The target is a putative pre-16S rRNA nuclease from Bacillota.

Target sequence: MSYIGIDFGDKRIGIAKSDGHIATIVTTIEVTGIKDAVKKTADIIKEHNAKTVVIGIPKNMDSTEGYRSKRTREFGKLLEEETGITPVYFDERLTTSQAYVYMNETDFRSKKRKGVIDALSAKIILQDYLDFQKNKANQ

Starting binder: QLNLGKVDEISLDELYAVLAGQPAVYRGKPITESILQLVVRRELNIKLQKFYDEIDEMDGEYSKKEKAEIKADMKEMLKVIERELNKAIKKAMQ

Computed backbone of the complex, before any changes:
Amino acid sequence: MSYIGIDFGDKRIGIAKSDGHIATIVTTIEVTGIKDAVKKTADIIKEHNAKTVVIGIPKNMDSTEGYRSKRTREFGKLLEEETGITPVYFDERLTTSQAYVYMNETDFRSKKRKGVIDALSAKIILQDYLDFQKNKANQ
Amino acid sequence: QLNLGKVDEISLDELYAVLAGQPAVYRGKPITESILQLVVRRELNIKLQKFYDEIDEMDGEYSKKEKAEIKADMKEMLKVIERELNKAIKKAMQ
Repeated sequence: MSYIGIDFGDKRIGIAKSDGHIATIVTTIEVTGIKDAVKKTADIIKEHNAKTVVIGIPKNMDSTEGYRSKRTREFGKLLEEETGITPVYFDERLTTSQAYVYMNETDFRSKKRKGVIDALSAKIILQDYLDFQKNKANQ
Repeated sequence: QLNLGKVDEISLDELYAVLAGQPAVYRGKPITESILQLVVRRELNIKLQKFYDEIDEMDGEYSKKEKAEIKADMKEMLKVIERELNKAIKKAMQ
């Protein structure tokens, strides 16, 4: 089974892949709006022949869904229209993308480091989803 | 007696349920704010170690110094998340 994991953001999207066991980094893409994000992400999904798409959902700390969650669901809906794949949304409040809400992005000195951090976040989101699915099956 | 020695039994599911407004109980016993803070610490330490392992496995395009800087950035980011989760726990438990 081929998986793509996504850490959606307004400026950058982290992408990871898996065969169902181990998540690995694919890339971080820079985007200029939701339509651009959908097109670039769909191209990567098609290139990897993904069967499952996992999108991290950035809920507020109180478990409510705010603007960023709604943007993420909007992205996922458009991505489904483009790819034919219905995304799975996975609650991931322990991501580096959540930290950006509370930090100034200019605190980071290198665009290269920002890209790596976003890609690692996508990898961890996908790995956490796969581990969650495995634990549910065993329990 | 407090089930403090069994914090490992309290999962993210219990934490997220409490943050969503559900009662702070596990198998009929109350979960304290301190126990939930330990759960947050545990989960973030697990996540940080996953980041460290992945950074260490990156191929040779990054120097030892650059890897250390990325690790420091990740640690600071997760400290911010811990602080905000602890604020949300305090609010939910009031």

All structures and binding outcomes here are computed predictions, and none has been measured.

K47M ranks lower than the starting design. On binder helix 2, K47 forms salt bridges with target E92 and D128 and lies against L94 and I124. The mutant cannot be placed reliably, but the lost charge is a likely cause, since methionine keeps only the greasy part of lysine's character.

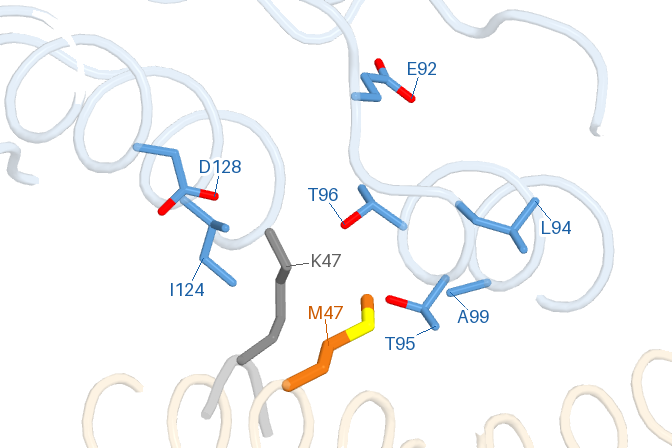
K47M near target E92, L94, I124 and D128, with the old side chain gray, the new one orange and target residues blue. The close-ups each come from a single predicted structure, whose polar contacts are dashed; a bond that most other predictions lack is treated as absent in the text.

A20N/M77Q is far less likely to bind, by the model, which finds no dependable pose for it. Binder A20 only grazes target D62 and S63, whereas M77 on helix 3 nestles among target T96, A99, Y100, M103, F108 and I117. A polar amide in that mostly hydrophobic pocket is the main suspect, though neither mutation is tested alone.

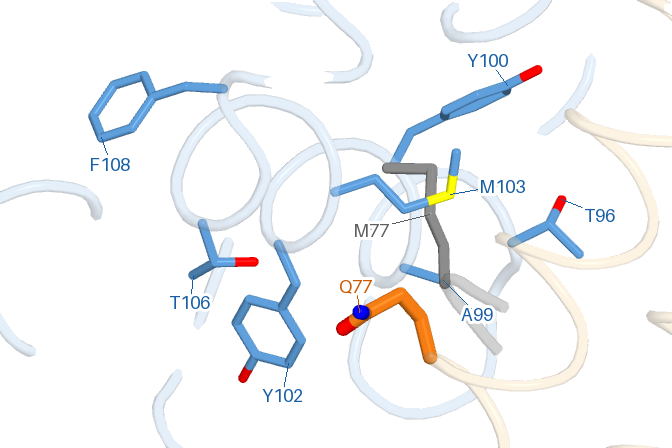
M77Q with target T96, A99, Y100, M103 and F108.

I81K is expected to be a weaker binder. I81, on binder helix 3, touches target M61, L94, Q98 and A99. Where the lysine ends up is uncertain, but burying a charge against this largely nonpolar patch is probably costly.

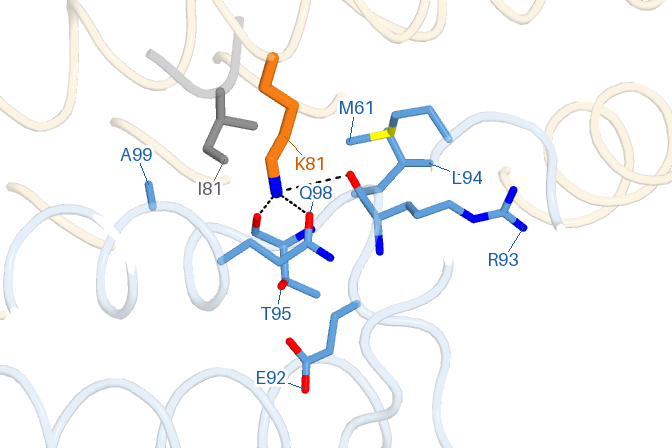
I81K beside target M61, L94, Q98 and A99.

With Y16S, the ranking is about the same. The tyrosine on binder helix 1 leans on target R93, while serine hydrogen bonds to R93 and the M61 backbone. Binder D13 gains a salt bridge to target R93 as binder K47 loses its bridge to D128, so gains and losses may cancel. The starting sequence remains the working design.

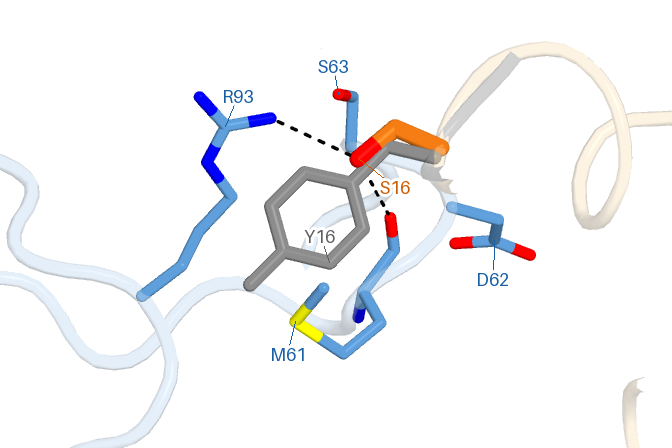
Y16S near target M61 and R93, with the old binder laid onto the new pose.

M74V is predicted to stabilize the complex greatly, and it becomes the working design. The methionine on binder helix 3 reaches target T96, I117 and L120. Valine keeps T96 and I117, and binder I70 now meets I117 too. A compact side chain may let the helix settle closer, with less flexibility to lose on binding.

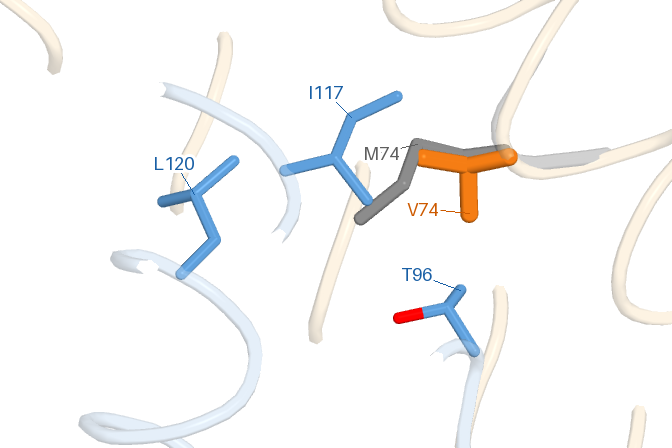
M74V with target T96, I117 and L120.

With L85Y the modelled interface improves, so this mutation is carried forward too. Leucine, toward the end of binder helix 3, contacts only target M61. Tyrosine also spans L94 and Q98 and hydrogen bonds to Q98. Neighboring contacts rearrange, but a broad ring with a polar tip seems well matched to this mixed surface.

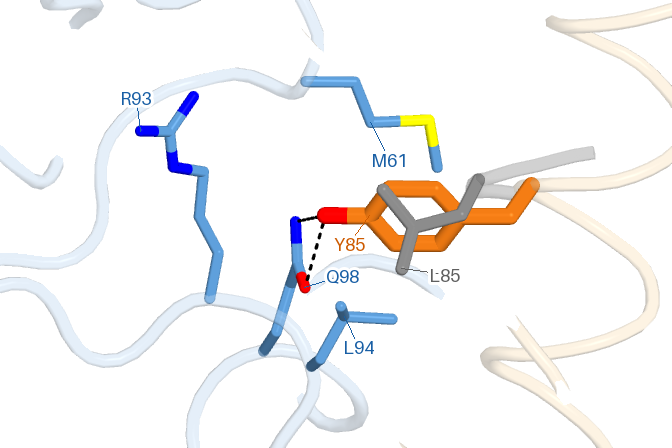
L85Y against target M61, L94 and Q98.

I70V leaves the ranking essentially unchanged and is not kept. Either side chain on binder helix 3 touches target R113, V116 and I117, so isoleucine's extra methyl group looks dispensable.

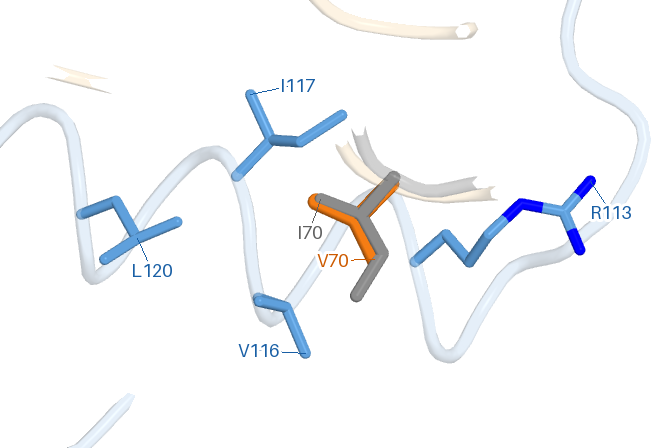
I70V alongside target R113, V116 and I117.

E57M makes no real difference to predicted binding and is set aside. Neither residue at this position on binder helix 2 holds a lasting contact with the target, so the added hydrophobic surface presumably has nothing to cover.

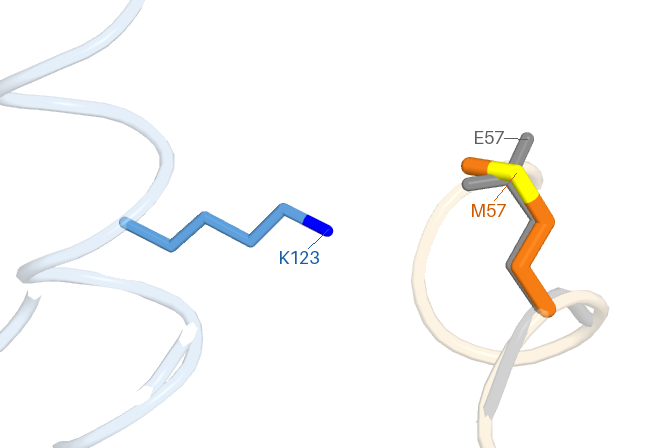
E57M and target K123.

L19E/F51K is expected to be a much weaker binder. F51 on binder helix 2 rests on target T96, L120, S121 and I124. Lysine keeps T96 and I124 and hydrogen bonds to S121, but gives up L120. On helix 1, glutamate all but loses the contact L19 has with target M61. Both mutations put charge against nonpolar surface, and either could be responsible.

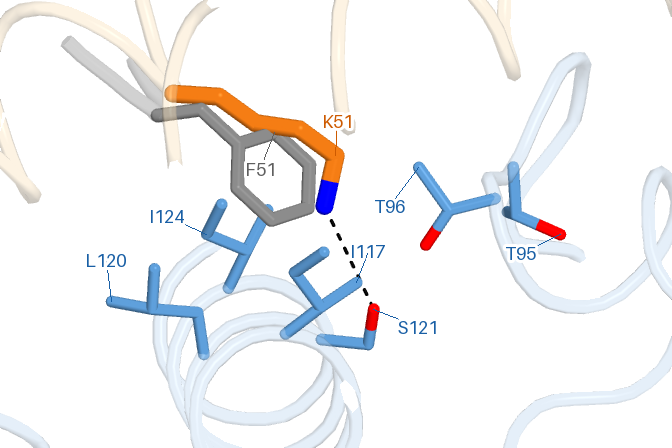
F51K among target T96, L120, S121 and I124.

For D73L/I81V, the modelled interface deteriorates sharply. Binder position 73 trades its salt bridge with target R113 for packing against F108, R113, V116 and I117. At binder position 81, the shorter valine loses target L94 and Q98 and hardly reaches A99. The whole binder shifts, and helix 1 changes partners. The stickier leucine, the underfilled patch or both could be drawing it out of register.

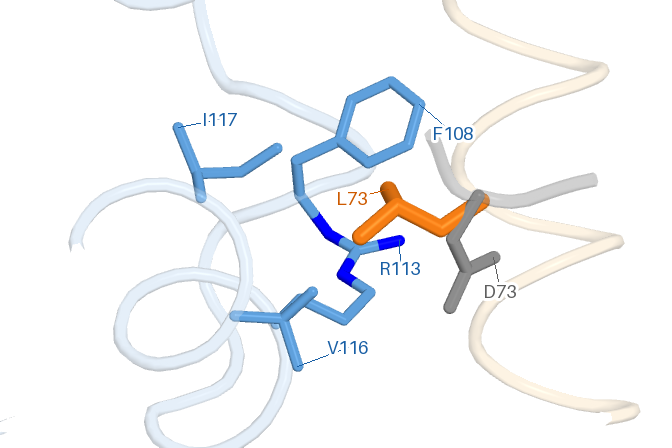
D73L near target F108, R113, V116 and I117, with the old binder laid onto the new pose.

E54A/E76K is more likely to bind, by the model, and both mutations join the working design. On binder helix 2, alanine still touches target K123 but loses the glutamate's salt bridge to it and its contact with I124. On helix 3, E76 has no stable partner, while K76 lies against target M103. That packing may help, as may shedding negative charge near target D107, but the pair does not show which mutation matters.

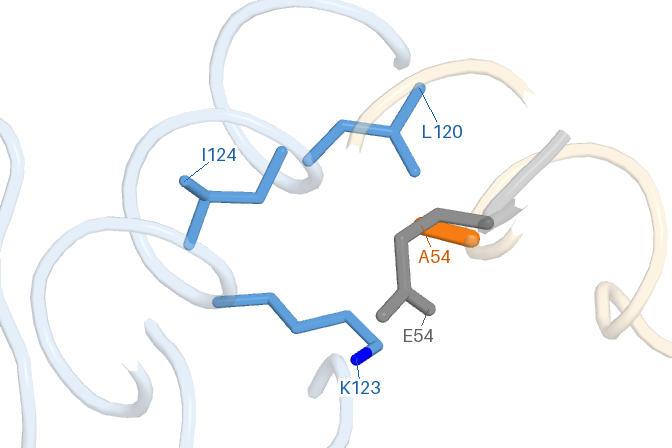
E54A with target L120, K123 and I124.

Y16W ranks about level with the working design and is not adopted. Tryptophan retains the contact with target R93 and adds L94. Since serine is also tolerated, side chain size seems to matter little at this helix 1 position.

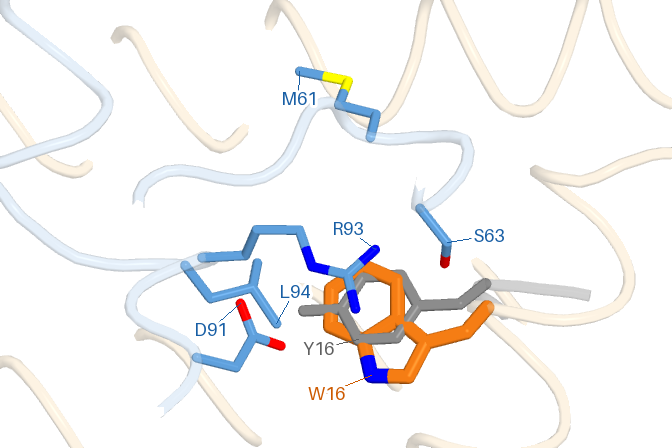
Y16W beside target R93 and L94.

D73E is predicted to leave the complex about as stable, so the binder keeps D73. The longer glutamate lies against target F108 and I117 instead of pairing with R113. That salt bridge therefore looks replaceable, and its loss alone is unlikely to explain the D73L/I81V result.

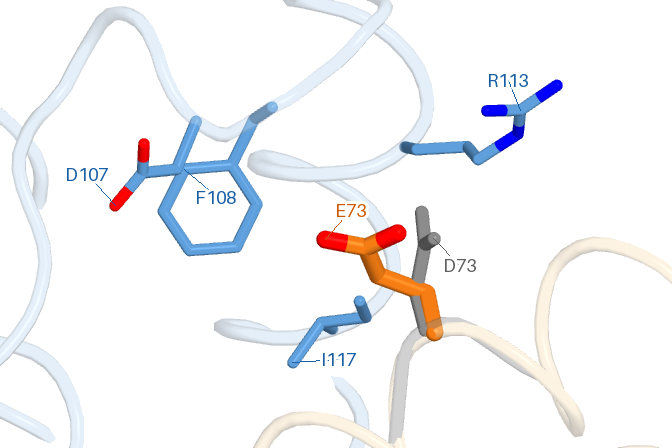
D73E near target F108, R113 and I117.

Y85M is predicted to destabilize the complex. Methionine still covers target M61 and L94, but both the packing and the hydrogen bond with Q98 disappear. Leucine also misses Q98 and also ranks below tyrosine, which suggests that engaging this glutamine is tyrosine's advantage.

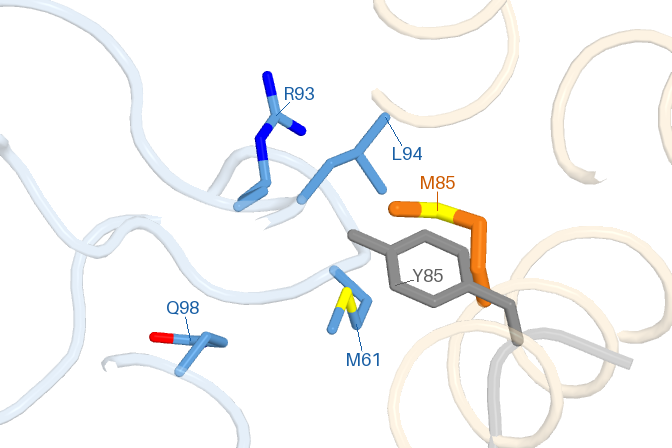
Y85M with target M61, L94 and Q98.

The ranking holds steady with E66D, which is not retained. This position on binder helix 3 makes no persistent target contact in either form, and its charge is unchanged.

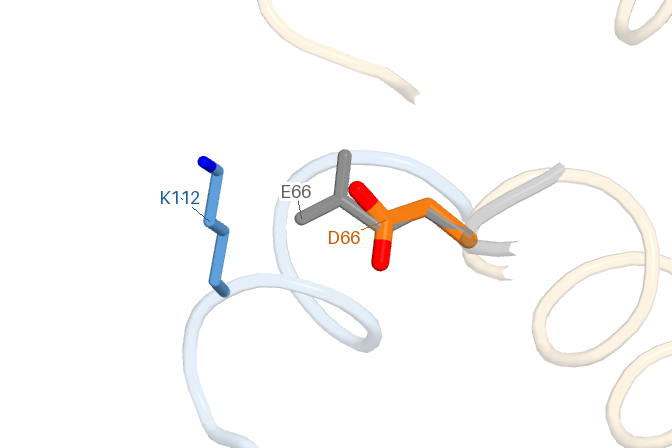
E66D and target K112.

L44V is about as likely to bind as the working design, by the model, so L44 stays. The leucine on binder helix 2 sits against target L94, which valine only brushes. The loss may be cheap because binder L12, I81 and Y85 also surround that residue.

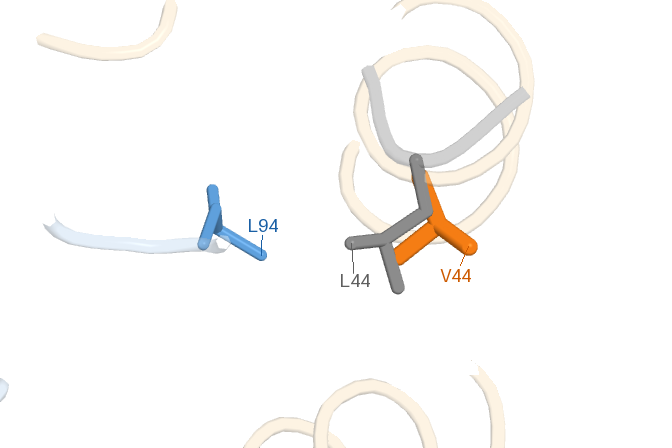
L44V next to target L94.

I81Y ranks lower. Tyrosine keeps target L94, Q98 and A99 but loses Y102. Nearby, binder Y85 loses its hydrogen bond to target Q98, and binder K47 and L78 come away from target T95. The ring is plausibly too bulky to fit without disturbing its neighbors.

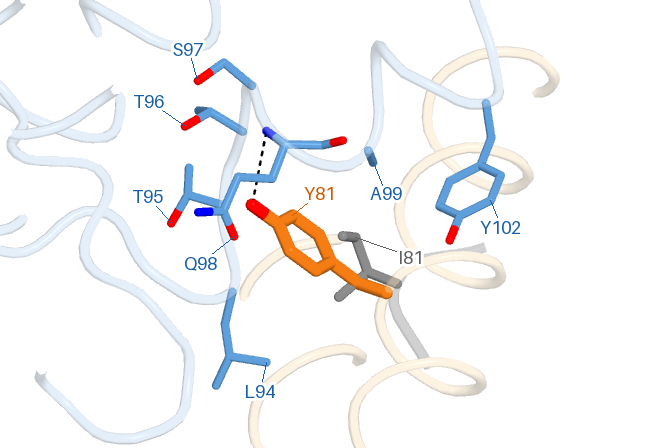
I81Y among target L94, T95, Q98, A99 and Y102.

The best design overall is E54A/M74V/E76K/L85Y, which ranks far higher than the start and has a confidently predicted interface.

Final binder: QLNLGKVDEISLDELYAVLAGQPAVYRGKPITESILQLVVRRELNIKLQKFYDAIDEMDGEYSKKEKAEIKADVKKMLKVIEREYNKAIKKAMQ

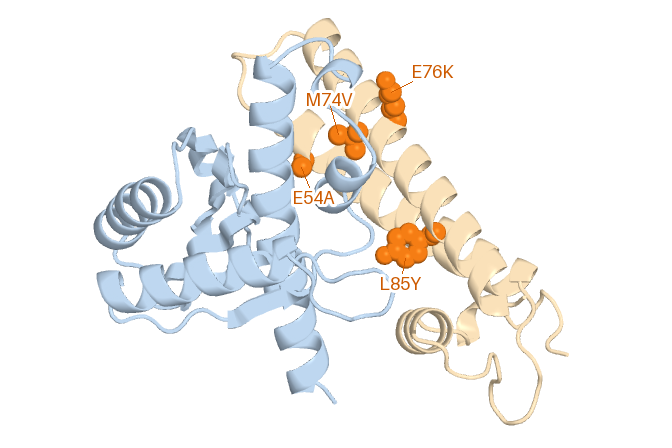
The final complex, with the target pale blue, the binder pale orange and the side chains of E54A/M74V/E76K/L85Y as orange spheres.

Against this target, the predictions favor a closely fitted hydrophobic face on binder helices 2 and 3. F51 supplies a ring for target T96, L120 and I124, and M77 a long nonpolar chain for the pocket around target Y100, M103 and F108. Size appears to matter as well. Compact valine is much preferred to methionine at binder position 74, beside target I117, and medium-sized isoleucine does best at 81, against target L94 and A99.

Around that core, the model prefers a tyrosine at binder position 85 that can hydrogen bond to target Q98, a lysine at 47 facing target D128, and binder A54 and K76 as a pair. Binder positions 16, 44, 57, 66 and 70 tolerate the substitutions tried, and 73 accepts either acidic residue. The predictions argue against neutralizing K47, putting charge or a large ring at 81, or giving up the reach of Y85. Polar or charged residues at 19, 51 and 77, and leucine at 73 with valine at 81, also look unfavorable, although that evidence comes only from double mutants.